# Editing a minibinder against a Nocardia AbiEi family protein

The target is a type IV toxin-antitoxin system AbiEi family antitoxin domain-containing protein from Nocardia.

Target sequence: MGGFVHTNRLPGSVDAAASAVKRAHQRGELVRIRRGLYYKGVRTRYGTTRPPAEAVAAEVLGDGAGPTGYSAARVFGLTTQVPATPTMVVAGPVPTSVPGVKVSKRNNSLRAMLAWPEIAALELLRGDWETTVDDGWTALSEALRSAIDEGKLRWDKLTAAAKREHSPALRANLRRLSEDLEASGMLA

Starting binder: SRLERLLRPLLAKMPPGQRDSLLRILRASKDVDEFLEKADDVVNDMAQAFYEEFIPIIDRYEAEQQ

In silico complex, binder last:
């Protein structure tokens, strides 16, 4: 039962909000993630619980951010690897202070219209699947088809964004996936 | 090369380090696919405005190879 608290989104004056958060943190009600960002974790006899690094990343990285590498494969259950440092990508400037994750830039602004699993799919299709998906292309293709069927991946948005990527591997793998989807009866 | 000629106006606008890196990779690559694979970090690091010009140039070149 936790939630993020952004100091600048609290009601009242800036000073009043900052003081309230500081005192709640001092009382152990909030765990400080970074300047201006706290987390209301569960209080235990060992302290207040902290959020996983992926949750912090999802909260702070903004539109167009998503996982890459093994972190992307994990979104679809395609690996048992749990990386010690999750890896993320952003469509804009790389921030300087997202603890517990490694952040890289992808220059495609159309990613801002995509959801977290859609970014993961693009990253796998860029070629990350070759090293991160233990059971290979067939497993990836089936997982992405299932995600499309469940409404987690919007094919029209995914393909539109991919047209603005400079990656020949992504373009080739999207064609390959399109052929698989046509063969299964999902695309016309 | 033909791709180098198409890219020249864009490369002239770019910071010298990024321009020189892209030129080095381009001249060492056998085709556009190798270029794009090897240039991935530089292309992702360039300013968004340069990237918006870069992609149509690549698209035009690849279409001409058909």
């Amino acid at each position: 039962m936790g939630g993020f608290v952004h100091t600048n989104r609290l009601p009242g004056s800036v000073d009043a909000a900052a003081s309230a958060v500081k005192r709640a943190h001092q009382r152990g009600e909030l765990v400080r993630i970074r300047r201006g960002l706290y987390y209301k974790g569960v209080r235990t006899r060992y302290g207040t619980t902290r959020p996983p690094a992926e949750a912090v990343a999802a909260e702070v990285l903004g539109d167009g951010a998503g996982p890459t590498g093994y972190s992307a494969a994990r979104v679809f259950g395609l690996t048992t690897q749990v990386p010690a440092t999750p890896t993320m990508v952003v469509a804009g400037p790389v921030p300087t202070s997202v603890p517990g994750v490694k952040v890289s830039k992808r220059n495609n602004s159309l990613r801002a219209m995509l959801a977290w699993p859609e970014i993961a799919a693009l990253e796998l299709l860029r070629g990350d699947w070759e090293t991160t998906v233990d059971d290979g292309w067939t497993a990836l293709s089936e997982a992405l088809r299932s995600a499309i069927d469940e409404g987690k991946l919007r094919w029209d948005k995914l393909t539109a964004a991919a047209k603005r990527e400079h990656s020949p591997a992504l373009r080739a793998n999207l064609r390959r996936l399109s052929e698989d989807l046509e063969a299964s009866g999902m695309l016309a | 090369s033909r791709l180098e000629r198409l890219l020249r106006p864009l490369l002239a606008k770019m910071p010298p380090g990024q321009r020189d890196s892209l030129l080095r990779i381009l001249r060492a690559s056998k085709d556009v696919d190798e270029f794009l694979e090897k240039a991935d970090d530089v292309v992702n690091d360039m300013a968004q405005a340069f990237y918006e010009e870069f992609i149509p140039i690549i698209d035009r070149y690849e279409a001409e190879q058909q």

All structures and binding outcomes here are computational predictions, and none has been measured.

## 1. D40N/Y51V

D40N/Y51V is predicted to bind far more weakly than the starting design, our first reference. In the reference, binder Asp40 forms a salt bridge with target Arg126 and a hydrogen bond to His166. Binder Tyr51 lies against target Asn107 and His166, hydrogen bonding to that histidine and the Arg164 backbone. The variant cannot be placed reliably, and either the lost charge or the lost ring could be responsible.

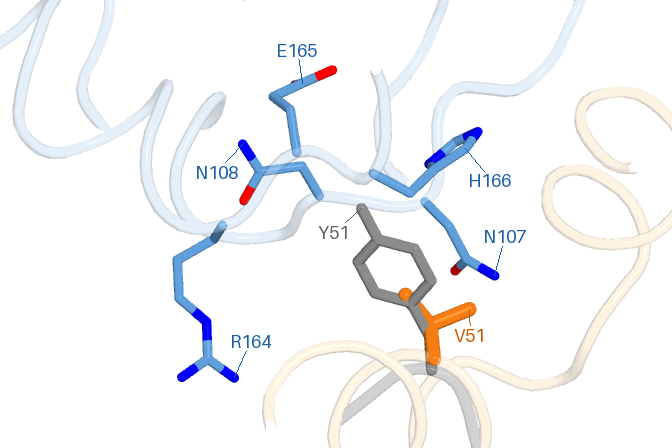
Y51V overlaid on the reference pose, with the old side chain gray, the new one orange, and target residues including Asn107, Arg164 and His166 blue. Here and below, any dashes link polar atoms that lie close in one sampled model; the description keeps to bonds found in a majority of the models.

## 2. A47T/Q48N

A47T/Q48N underperforms the reference in silico. Binder Ala47, in the loop between helices 3 and 4, only grazes target Asn107, while binder Gln48 brushes target Ala91, Asn107 and Ser109. These faint contacts do not explain the decline, and the variant has no dependable pose to inspect.

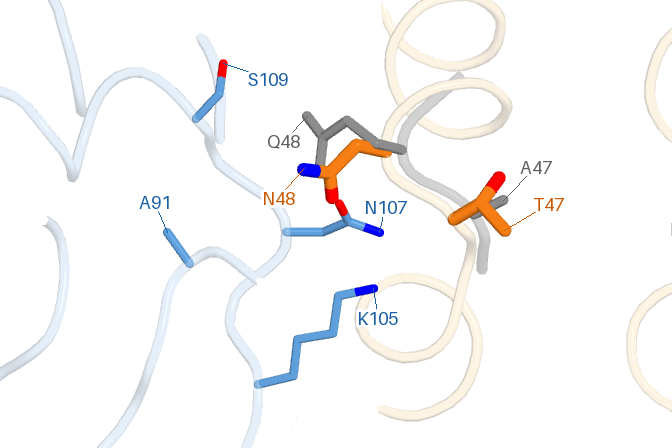
A47T/Q48N with target Ala91, Lys105, Asn107 and Ser109.

## 3. A47S

A47S alone is also disfavored by the calculation. It adds just a hydroxyl to a binder residue skimming target Asn107, yet the docking becomes uncertain. The loop may prefer alanine to a polar side chain, although the contacts offer no clear reason.

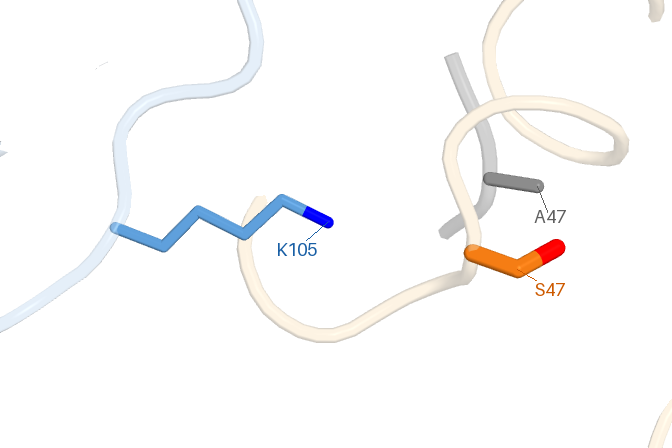
A47S beside target Lys105.

## 4. V43Q/E52Q

With V43Q/E52Q, the design is much less likely to bind, by the model. Binder Val43 rests on target His166 and hydrogen bonds through its backbone to Asn107. Binder Glu52 hydrogen bonds to target Ser109 and pairs with Arg164. The edits make a hydrophobic contact polar and remove a charge, but their effects cannot be separated, and no convincing complex emerges.

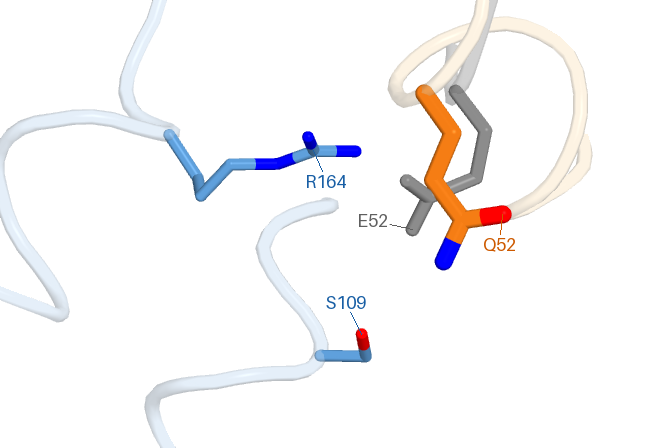
E52Q superposed on the reference pose, with target Ser109 and Arg164.

## 5. I55Y

I55Y is predicted to diminish binding sharply. Ile55, on binder helix 4, nestles against target Arg164 and His166, whereas the tyrosine variant finds no settled position. The likely reading is that this spot suits a compact aliphatic group and cannot accommodate a long phenolic ring.

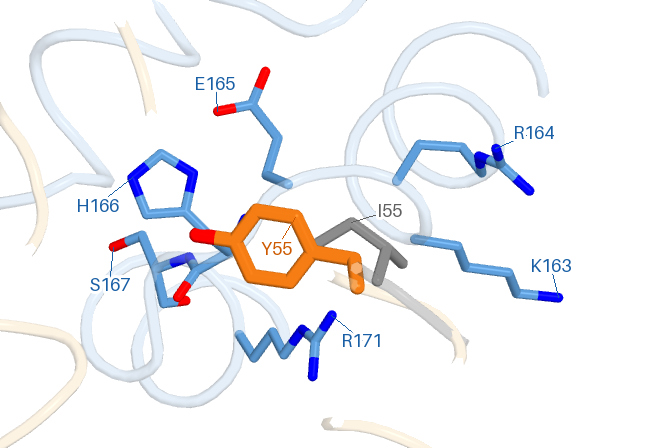
I55Y on the reference pose, among target residues including Arg164, His166 and Arg171.

## 6. V43E/E52F

The calculation strongly disfavors V43E/E52F. A carboxylate replaces the binder valine touching target His166, and phenylalanine cannot reproduce binder Glu52's polar bonds to target Ser109 and Arg164. Either could be costly, but the variant's placement is too uncertain to show new contacts.

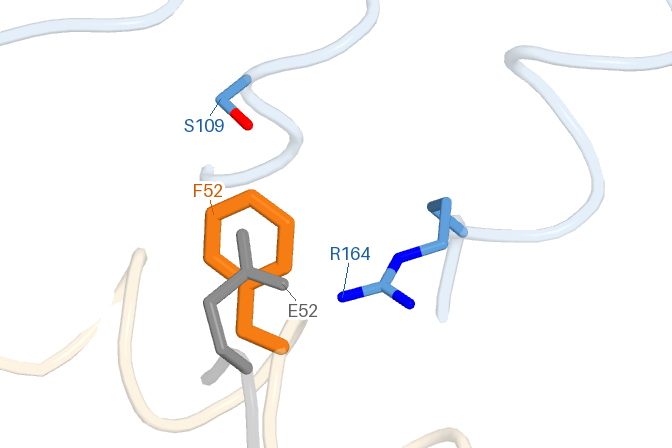
E52F overlaid on the reference pose, near target Ser109 and Arg164.

## 7. D40L/E52D

D40L/E52D underperforms by a wide margin in silico. Leucine at binder position 40 offers no polar partner for target Arg126 or His166. Aspartate at 52 keeps the charge but shortens the reach toward target Ser109 and Arg164. No reliable pose results, and although both variants lacking Asp40 fare poorly, each carries a second edit.

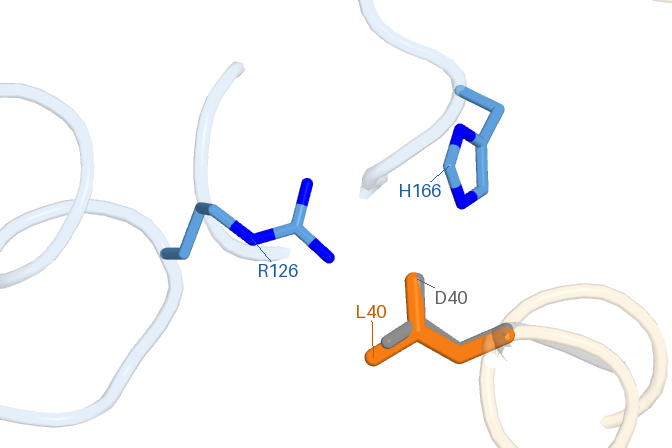
D40L on the reference pose, with target Arg126 and His166.

## 8. N44G/E52N

Much weaker binding is predicted for N44G/E52N. Binder Asn44 leans on target Arg106 and hydrogen bonds to the Asn107 backbone. Glycine removes that side chain and may loosen helix 3, while asparagine leaves binder position 52 shorter and neutral. With no trustworthy complex, both remain possible causes.

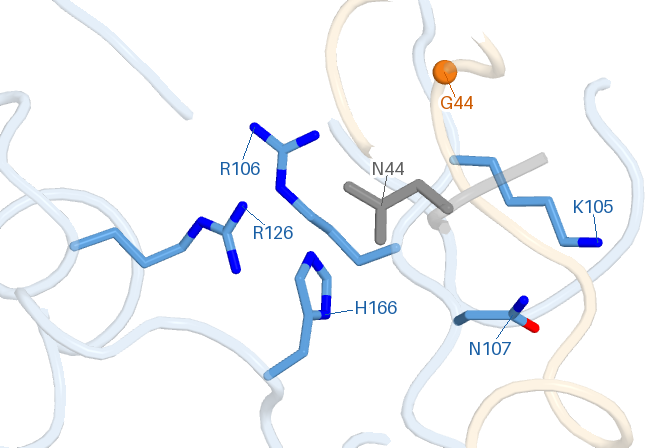
N44G superposed on the reference pose, near target residues including Arg106 and Asn107.

## 9. N44E/Y51F

N44E/Y51F is far less likely to bind, according to the model. Phenylalanine keeps binder Tyr51's ring but lacks the hydroxyl for bonding to target His166 and the Arg164 backbone. Glutamate at binder position 44 might suit target Arg106, but gives up asparagine's hydrogen bond donor. The docking is unresolved, so lost hydrogen bonds are only a plausible explanation.

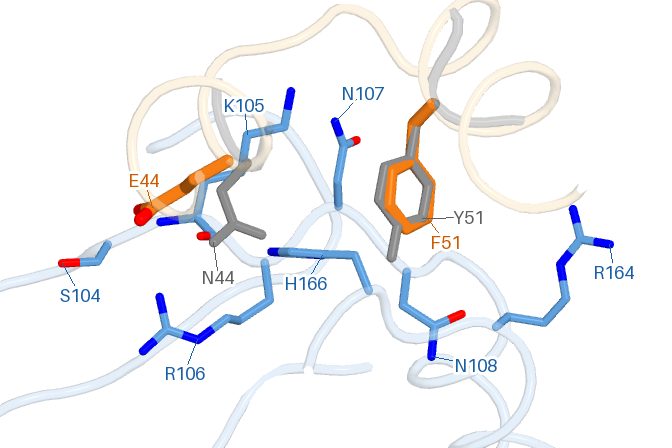
N44E/Y51F on the reference pose, with target residues including Arg106, Asn107, Arg164 and His166.

## 10. E52Y

E52Y leaves predicted binding essentially unchanged, and the starting design remains the reference. Binder Tyr52 keeps the hydrogen bond to target Ser109 and replaces the Arg164 salt bridge with packing against that arginine. A negative charge here therefore seems dispensable, so its loss alone need not explain the earlier paired edits.

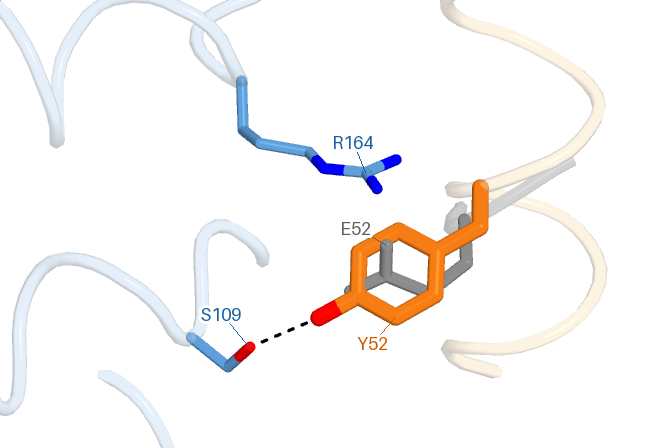
E52Y with target Ser109 and Arg164.

## 11. P56D

P56D is predicted to boost binding greatly and becomes the reference. Pro56, in binder helix 4, has no persistent target contact, whereas Asp56 forms a salt bridge with target Arg164. Binder Asp59, a turn further along, gains one to the same arginine. The acidic cluster probably complements the guanidinium group, and removing a proline may also regularize the helix.

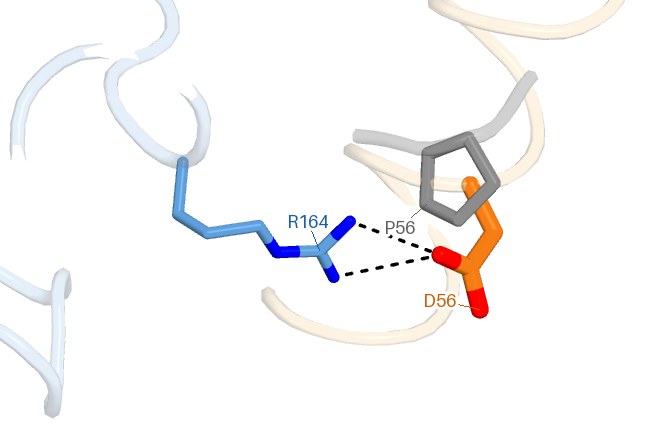
P56D beside target Arg164.

## 12. N44I/D56E

Against this new reference, N44I/D56E is heavily disfavored by the calculation. Isoleucine puts a branched hydrophobe where binder Asn44 meets target Arg106 and Asn107, and glutamate lengthens the binder acid paired with target Arg164. Either might disturb the fit, but the variant docks too uncertainly to tell.

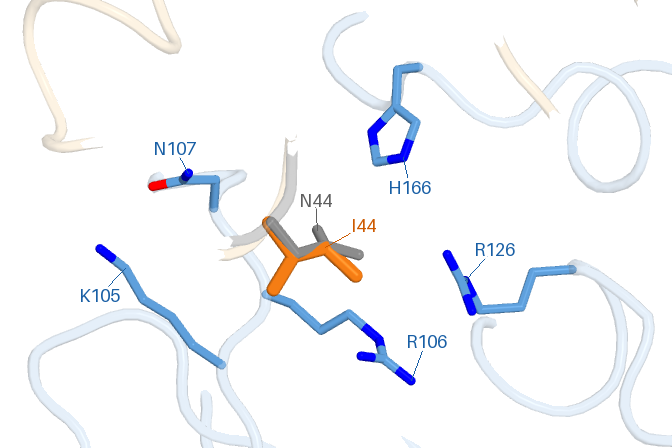
N44I overlaid on the reference pose, near target residues including Arg106 and Asn107.

## 13. V43I/D45Q

V43I/D45Q is predicted to bind more tightly, and both edits join P56D in the reference. Binder Ile43 retains the backbone hydrogen bond to target Asn107 and the packing against His166. Binder Gln45, like the aspartate, only skims target Lys105 and Asn107. Meanwhile binder Asn44 loses its packing with target Arg106, and binder Tyr51 loses its packing with target Asn108 and a hydrogen bond to His166.

These contacts do not account for the gain. Isoleucine may fill the space better, or glutamine may stabilize helix 3, but neither edit is tested alone.

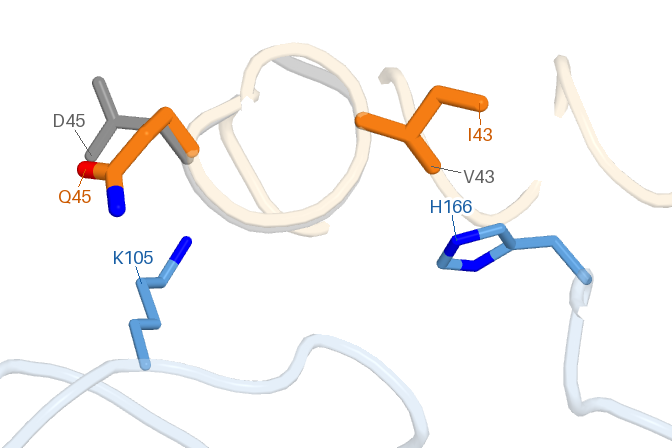
V43I/D45Q with target Lys105 and His166.

## 14. D33I/D40W

D33I/D40W greatly underperforms the updated reference in silico. Binder Asp33 sits against target Pro168, a contact isoleucine could conceivably keep. Tryptophan replaces binder Asp40's carboxylate with a bulky neutral ring beside target Arg126 and His166. That looks the more disruptive edit, though the pair yields no credible pose and isolates neither.

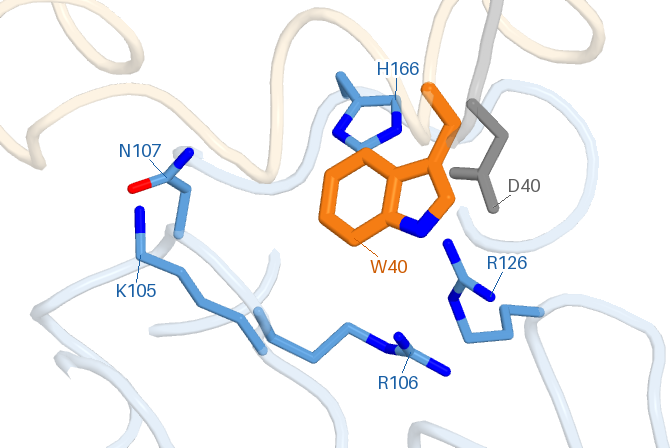
D40W on the reference pose, with target residues including Arg126 and His166.

## 15. D56E

On its own, D56E is predicted to diminish binding, so aspartate stays. Binder Asp56 forms a salt bridge with target Arg164, but Glu56 scarcely contacts it. Binder Asn44 regains packing with target Arg106, and binder Glu52 a hydrogen bond to target Ser109, without making up the difference. Since the charge is unchanged, the extra methylene probably misplaces the carboxylate.

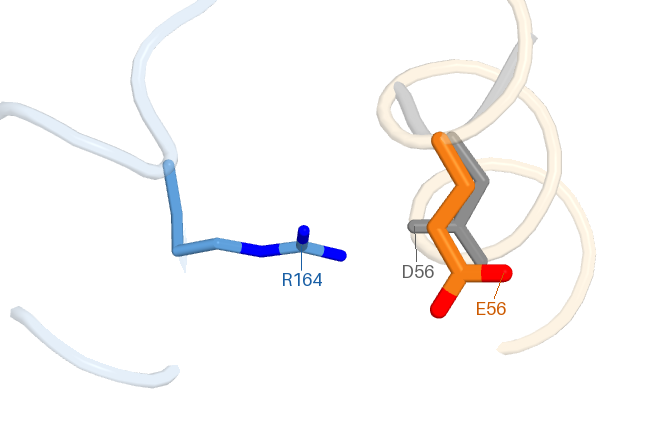
D56E beside target Arg164.

## The final design and what the target wants

The best design overall carries V43I/D45Q/P56D. It is predicted to bind far more tightly than the start, with a confidently modelled interface.

Final binder: SRLERLLRPLLAKMPPGQRDSLLRILRASKDVDEFLEKADDVINQMAQAFYEEFIDIIDRYEAEQQ

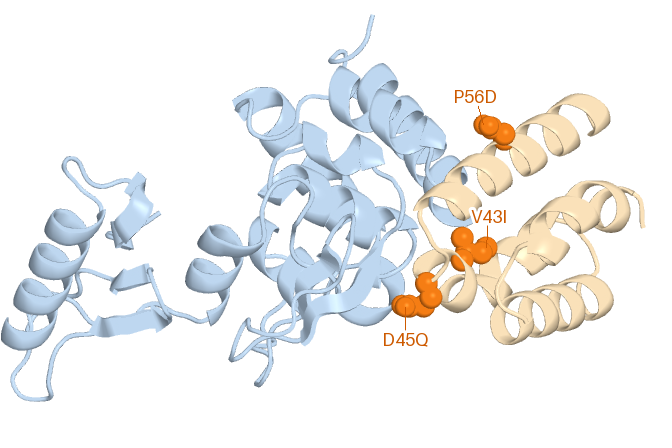
The final complex, with the target pale blue, the binder pale orange and the V43I/D45Q/P56D side chains as orange spheres.

The predictions favor well-placed acids facing the target's arginines. Binder Asp40 pairs with target Arg126, binder Glu62 with target Arg171, and binder Glu52, Asp56 and Asp59 with target Arg164. Position 56 gives the clearest lesson, favoring aspartate over both proline and glutamate, while position 52 also accepts tyrosine.

Around target His166, the favored design presents Ile43, Ile55 and Tyr51, combining aliphatic packing with a ring that can hydrogen bond. The binder backbone at 43, 44 and 46, together with Gln48, holds target Asn107, and binder Asp33, Leu36 and Glu37 cover target Pro168.

Single edits argue against tyrosine at binder position 55, serine at 47 and glutamate at 56. On the weaker evidence of paired edits, the predictions also favor keeping Asp40, Asn44 and Tyr51, and avoiding polar or charged side chains at position 43.